Side-chain swaps in a minibinder against a DUF600 family protein

The starting design was a 65-residue minibinder that laid its third strand alongside a strand of the target, a DUF600 family protein, and rested the face of its sheet against a target helix. All structures were computer models, and the effects on binding were predicted from them rather than measured.

Starting design: MPEYILYLRVDPEGKVRKVYAFDTEGVNYENQSFTFPKPVPKEEALELARELGINPVEIKILLEE

Target: MSFLKKSELVNVVVNEIIYVAPEDWATIVYYAERLRDEVIGIRNMNVSKCWLGKGMIPYDNSKGPPLKVSVELFDAVDELFEYSEKSGDAWSGLLLKIDDTGKYINKFYYEGTPLLDGDDNELNRRMDEFTE

Folding the sequences together gives this model.
Amino acid sequence: MSFLKKSELVNVVVNEIIYVAPEDWATIVYYAERLRDEVIGIRNMNVSKCWLGKGMIPYDNSKGPPLKVSVELFDAVDELFEYSEKSGDAWSGLLLKIDDTGKYINKFYYEGTPLLDGDDNELNRRMDEFTE
Amino acid sequence: MPEYILYLRVDPEGKVRKVYAFDTEGVNYENQSFTFPKPVPKEEALELARELGINPVEIKILLEE
């Protein structure tokens, strides 16, 4: 198992998120879930929040579109998931917080799929985990 | 009602390996994808998407290399 390879794959995910972000983004919180289904295969879902400008002005998802996604972003998260799964580290959730310098922190979840399950309380708790 | 664009990733034989469902209005959090254990015919992929409540207004094809 190579921790360098896992870090490289996380970096690719982060770069794909930044690539689709609004031009004036300052902070991004991205949350994705993966669930292997025996019949339909790997099922994926994600949500995100963004803050704009140096003053950290909230991007109001309730009044505007969520952050864009891309096939490349979904493929990057799938590659990270497949590598993790083969390495015995099968996570079901990934949380990322990215600052305006491109630095990030992340957390993997191993139990439950609140986004796929529609459990809004747990989803919101996870989305806020890195809030200060 | 959310409207979806589906992207179908197809192999050289025209079978679908992966479906991406992106919300065209961007007002919900239901952007998702499915990666099949084995490629399936296009009609089967669309039927599975419909069974999950995904009814696209546009379908685009992505060719595998």

Binder Ser33 and Thr35 made backbone hydrogen bonds with target Asn44 and Ile42. Binder Tyr20 and Phe22 covered target Val71 and Phe74, while binder Arg9 and Lys18 formed salt bridges with target Asp75, the lysine also reaching Asp78. Binder Phe34, Phe36, Pro37 and Leu48 gathered around Ile40 in a target loop.

The first candidate had aspartate in place of Asn31 and proline in place of Thr35, and the predicted effect was negative. Proline lacks an amide hydrogen, and the backbone bonds to target Ile42 and Asn44 both disappeared. Broken strand pairing was a likely cause, although the two swaps came together.

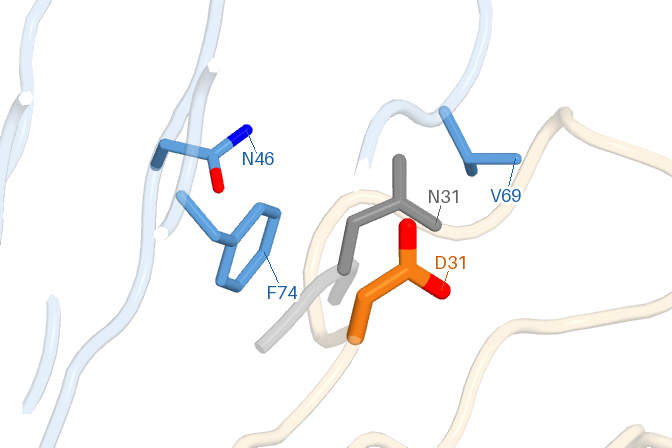
Aspartate in place of Asn31 near target Asn46, Val69 and Phe74, with the old side chain gray, the new one orange and target residues blue. Each close-up shows one of several predicted models, with close polar atoms joined by dashes; some don't hold up in repeat predictions, and the text doesn't count them.

Aspartate in place of Asn31, on its own, had a positive predicted effect. This third-strand residue stayed against target Val69 and Phe74 and gained a backbone bond to target Asn46, while binder Glu30 reached target Val47. The strand may have settled better, and the result implicated proline in the earlier loss. This candidate became the parent sequence, on which further swaps were made.

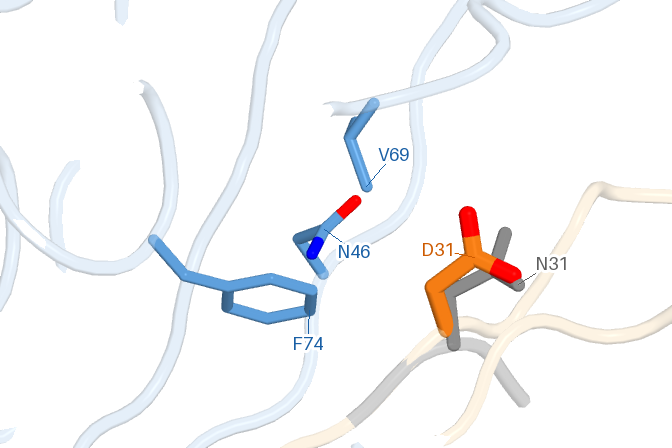
Aspartate in place of Asn31, with target Asn46, Val69 and Phe74.

With leucine in place of Phe22 and serine in place of Phe34, the predicted effect was negative. Leucine, on the second strand, no longer reached target Val71, and serine only grazed target Ile40 and Arg43. Binder Tyr7 picked up Val71, but apparently could not make up for the missing rings.

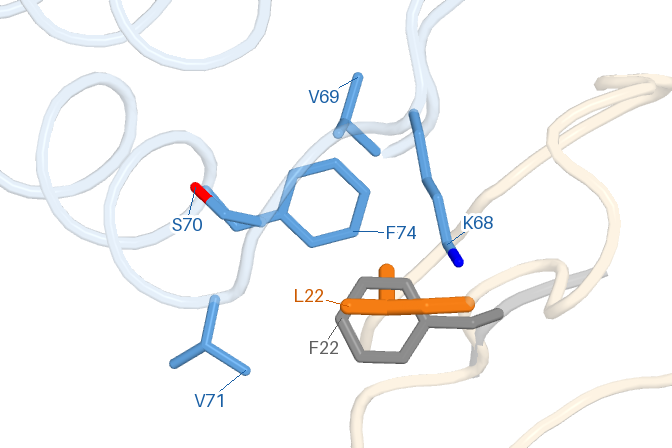
Leucine in place of Phe22, with target Val69, Ser70, Val71 and Phe74.

Histidine in place of Ser33 with aspartate in place of Leu52 gave a negative predicted effect. Histidine kept the strand pairing and added a hydrogen bond to target Asp78. In the binder helix, aspartate traded packing against target Ile40 and Arg43 for a salt bridge to that arginine. The new polar contacts may not have repaid the lost hydrophobic cover.

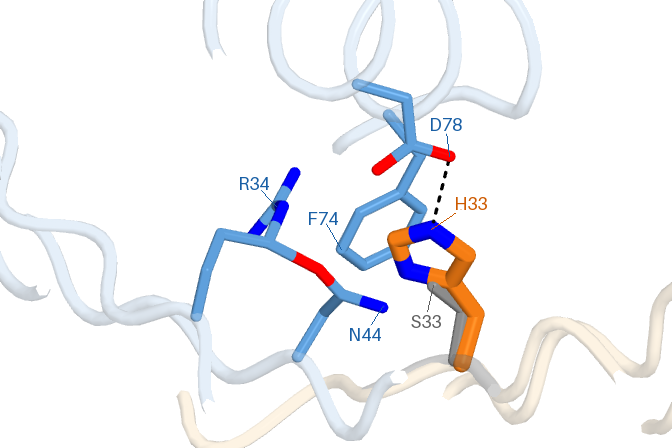
Histidine in place of Ser33, with target Asn44, Phe74 and Asp78.

For isoleucine in place of Tyr20 and leucine in place of Asn28, the predicted effect was strongly negative. Isoleucine still met target Val71 and Phe74 but lost the tyrosine's packing and hydrogen bond with target Asp75. Binder loop position 28 was peripheral in either form, making the tyrosine the likelier source of the loss.

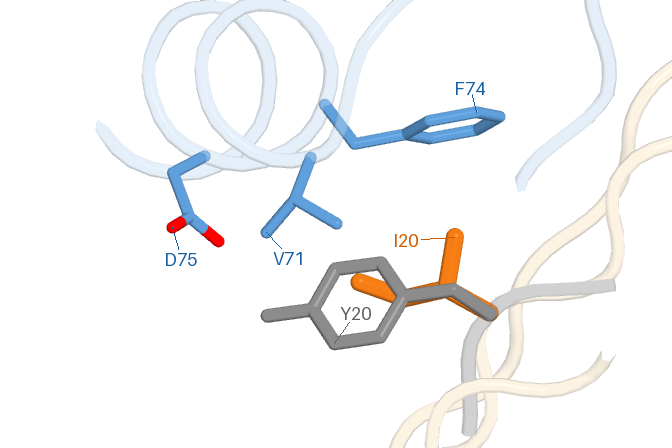
Isoleucine in place of Tyr20, with target Val71, Phe74 and Asp75.

Restoring asparagine in place of Asp31, alongside tyrosine in place of Leu52, had a negative predicted effect. Tyrosine kept the leucine's contacts with target Ile40 and Arg43, and asparagine kept the backbone bond to target Asn46, which therefore did not require aspartate. The contacts left this outcome unexplained.

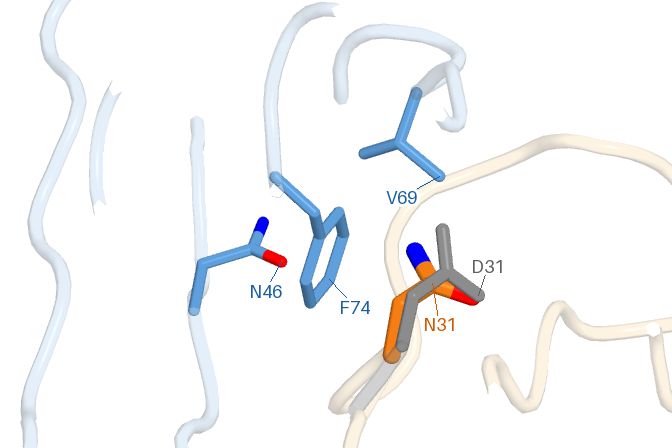
Asparagine in place of Asp31, with target Asn46, Val69 and Phe74.

Arginine in place of both Tyr29 and Glu30 gave a positive predicted effect. This binder loop gave up its packing against target Pro66, Lys68 and Val47. Arg29 merely brushed target Asn46 and Val47, and Arg30 had no lasting partner, so direct contacts did not explain the gain. Added positive charge may have suited a target that is acidic overall. Both swaps entered the parent sequence.

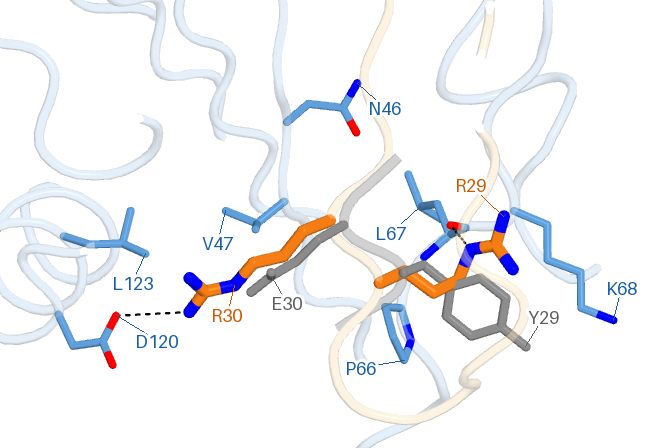
Arginines in place of Tyr29 and Glu30, with target Asn46, Val47, Pro66, Lys68 and Asp120.

The next candidate carried valine in place of Phe34 and isoleucine in place of Thr35, with a negative predicted effect. Isoleucine kept the backbone bond and packed against target Ile42 and Asp78. Valine, however, scarcely reached target Ile40, and binder Phe36 lost it too, suggesting that this hydrophobic side chain was left too exposed.

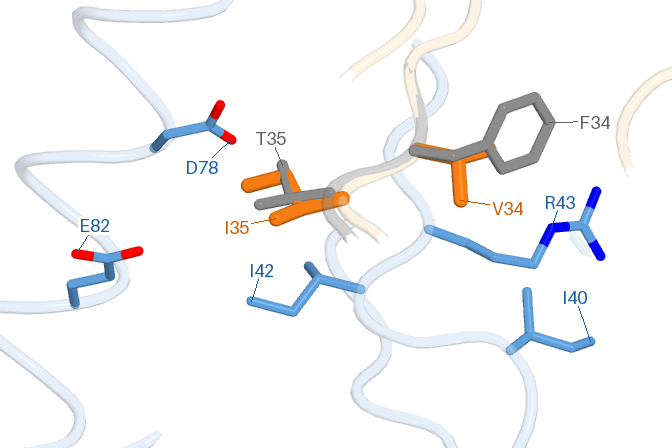
Valine and isoleucine in place of Phe34 and Thr35, with target Ile40, Ile42, Arg43 and Asp78.

The predicted effect of lysine in place of Pro37 was negative. This binder loop residue gained a salt bridge with target Glu38 but lost its contact with target Val39. An exposed ion pair may have been worth less than the packing and rigidity of proline.

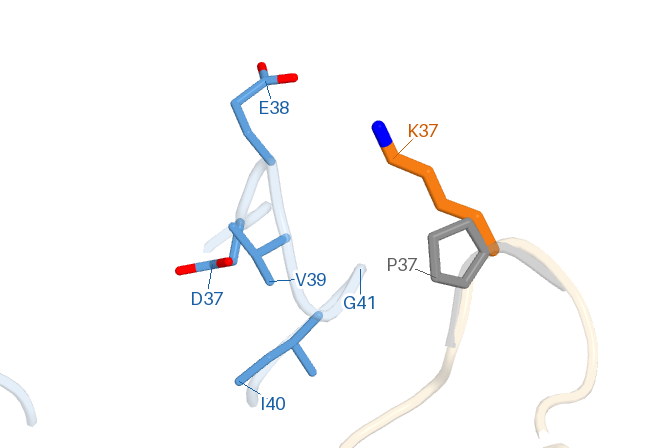
Lysine in place of Pro37, with target Glu38, Val39 and Gly41.

Isoleucine in place of Thr35 with leucine in place of Phe36 had a negative predicted effect. Isoleucine again met target Ile42 and Asp78, but the smaller leucine only skimmed target Ile40, and binder Phe34 lost that contact. Poorer enclosure of Ile40 was again a plausible cause.

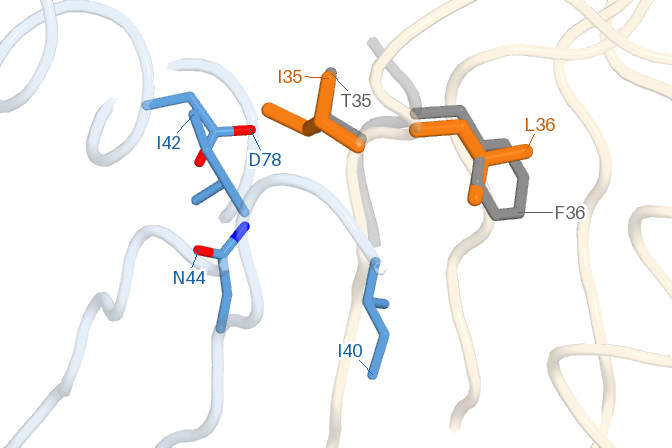
Isoleucine and leucine in place of Thr35 and Phe36, with target Ile40, Ile42 and Asp78.

When isoleucine in place of Thr35 came with glutamate in place of Leu62, the predicted effect was strongly negative. The fourth-strand leucine had rested on target Val71, whereas glutamate found no stable partner. Binder Phe34 and Phe36 also came off target Ile40, and binder Tyr20 stopped packing against target Asp75. A negative charge near this acidic helix probably deepened the loss.

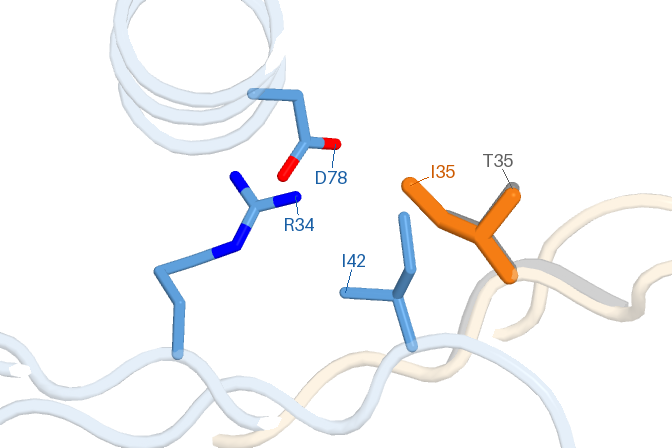
Isoleucine in place of Thr35, with target Arg34, Ile42 and Asp78.

Taken alone, isoleucine in place of Thr35 had a negative predicted effect. It retained the backbone bond to target Ile42 and added packing there, yet binder Phe34 and Phe36 lost target Ile40, and binder Tyr20 lost its packing against target Asp75. This swap seemed to disturb the wider fit and may have contributed to the earlier paired losses.

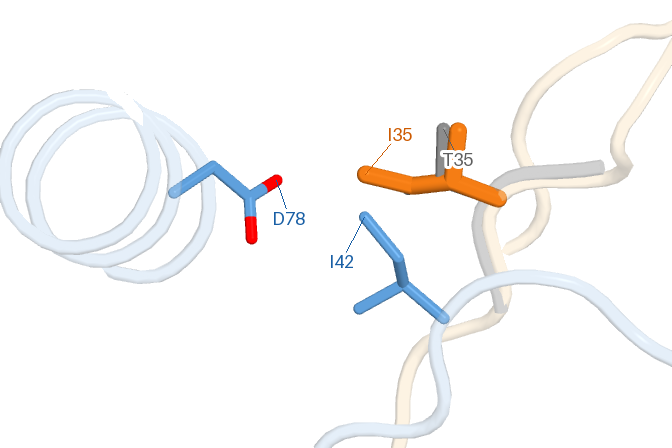
Isoleucine in place of Thr35, with target Ile42 and Asp78.

With isoleucine in place of Leu48, the predicted effect was negative. This binder helix position still touched target Ile40, but binder Phe36 no longer did. Branching closer to the backbone may have reshaped the cluster.

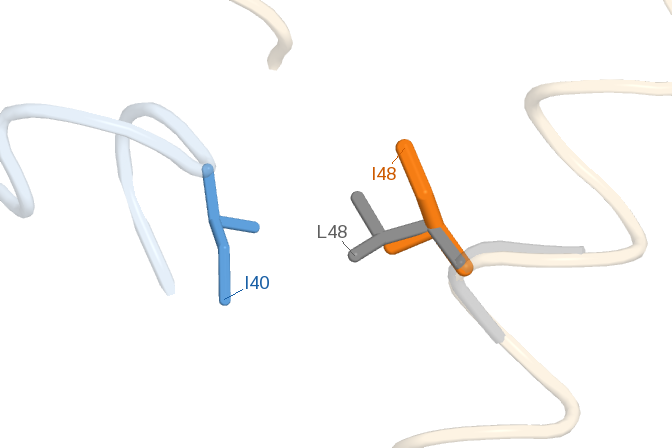
Isoleucine in place of Leu48, with target Ile40.

Isoleucine in place of Thr35 plus glutamine in place of Lys42 gave a negative predicted effect. Neither side chain at binder helix position 42 engaged the target steadily. As with the isoleucine alone, binder Tyr20 and Phe36 lost packing against target Asp75 and Ile40, respectively, and glutamine offered no evident rescue.

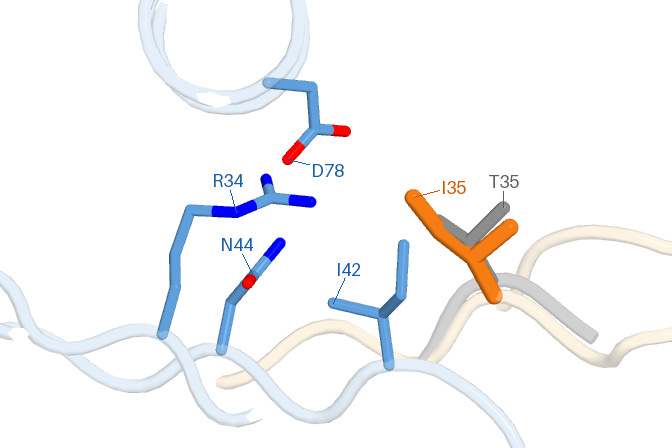
Isoleucine in place of Thr35, with target Arg34, Ile42, Asn44 and Asp78.

For lysine in place of Arg30, the predicted effect was negative. Lysine preserved the charge and gained contacts with target Met45, Val47 and Leu115, but binder Phe36 slipped off target Ile40. That loss may have outweighed the extra packing in the loop.

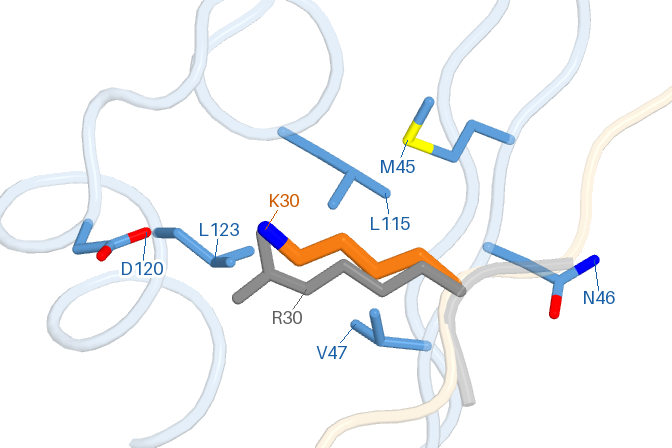
Lysine in place of Arg30, with target Met45, Val47 and Leu115.

Glutamine in place of Phe22 with arginine in place of Gln32 had a strongly negative predicted effect. Arginine preserved the contact with target Met45. The new glutamine touched target Lys68 and hydrogen-bonded to the Val69 backbone, but gave up the ring's packing across target Val69, Ser70, Val71 and Phe74. Uncovering this patch was probably the main cost, though binder Phe34 and Phe36 also lost target Ile40.

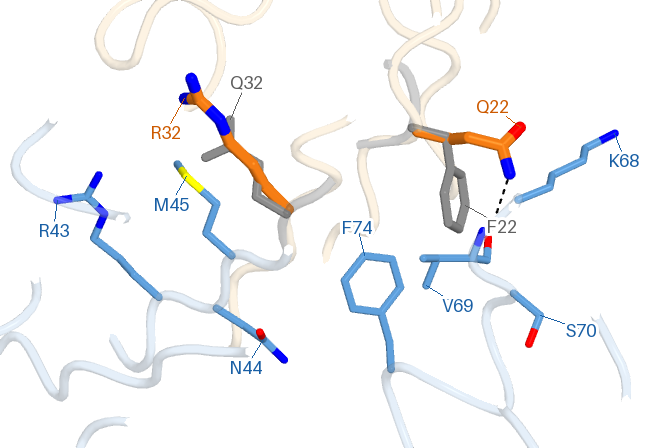
Glutamine and arginine in place of Phe22 and Gln32, with target Met45, Lys68, Val69 and Phe74.

Histidine in place of Arg29 gave a negative predicted effect. It recovered the contact with target Pro66 that the original tyrosine had made. Because histidine is mostly neutral, the result suggested that positive charge mattered more here than ring packing.

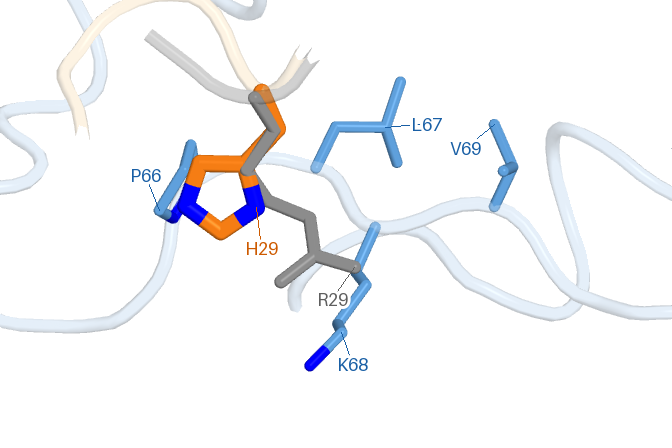
Histidine in place of Arg29, with target Pro66, Leu67, Lys68 and Val69.

The best design overall carried arginine in place of both Tyr29 and Glu30, and aspartate in place of Asn31. Their combined predicted effect was strongly positive relative to the start, and the interface was modelled with confidence.

Final design: MPEYILYLRVDPEGKVRKVYAFDTEGVNRRDQSFTFPKPVPKEEALELARELGINPVEIKILLEE

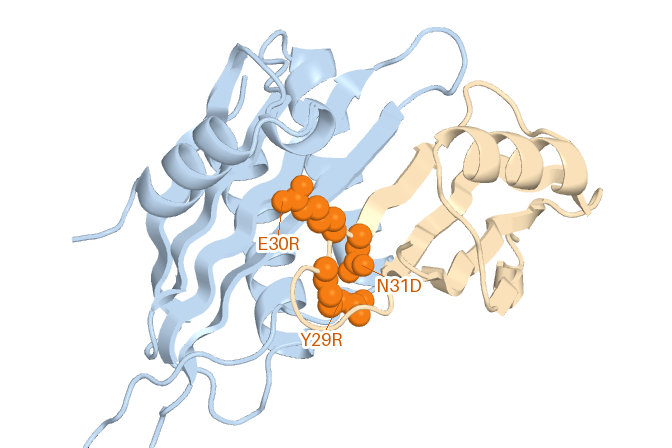
The whole final complex, with the target pale blue, the binder pale orange and side chains that differ from the start as orange spheres.

The predictions favored a binder that covered two hydrophobic sites. Binder Tyr20, Phe22 and Leu62 served the patch around target Val71 and Phe74, and every large loss involved replacing one of them, though always with a second swap. Around target Ile40, the preferred binder had phenylalanines at 34 and 36, leucines at 48 and 52, and proline nearby at 37. Between the sites, small polar Ser33 and Thr35 on the binder maintained the strand pairing, with aspartate preferred at 31.

Basic binder residues also suited the models, with Arg9 and Lys18 facing the acidic target helix and arginines at loop positions 29 and 30. The predictions disfavored proline or isoleucine at binder position 35, smaller or polar replacements within either hydrophobic site, and new contacts gained at the expense of packing around target Ile40.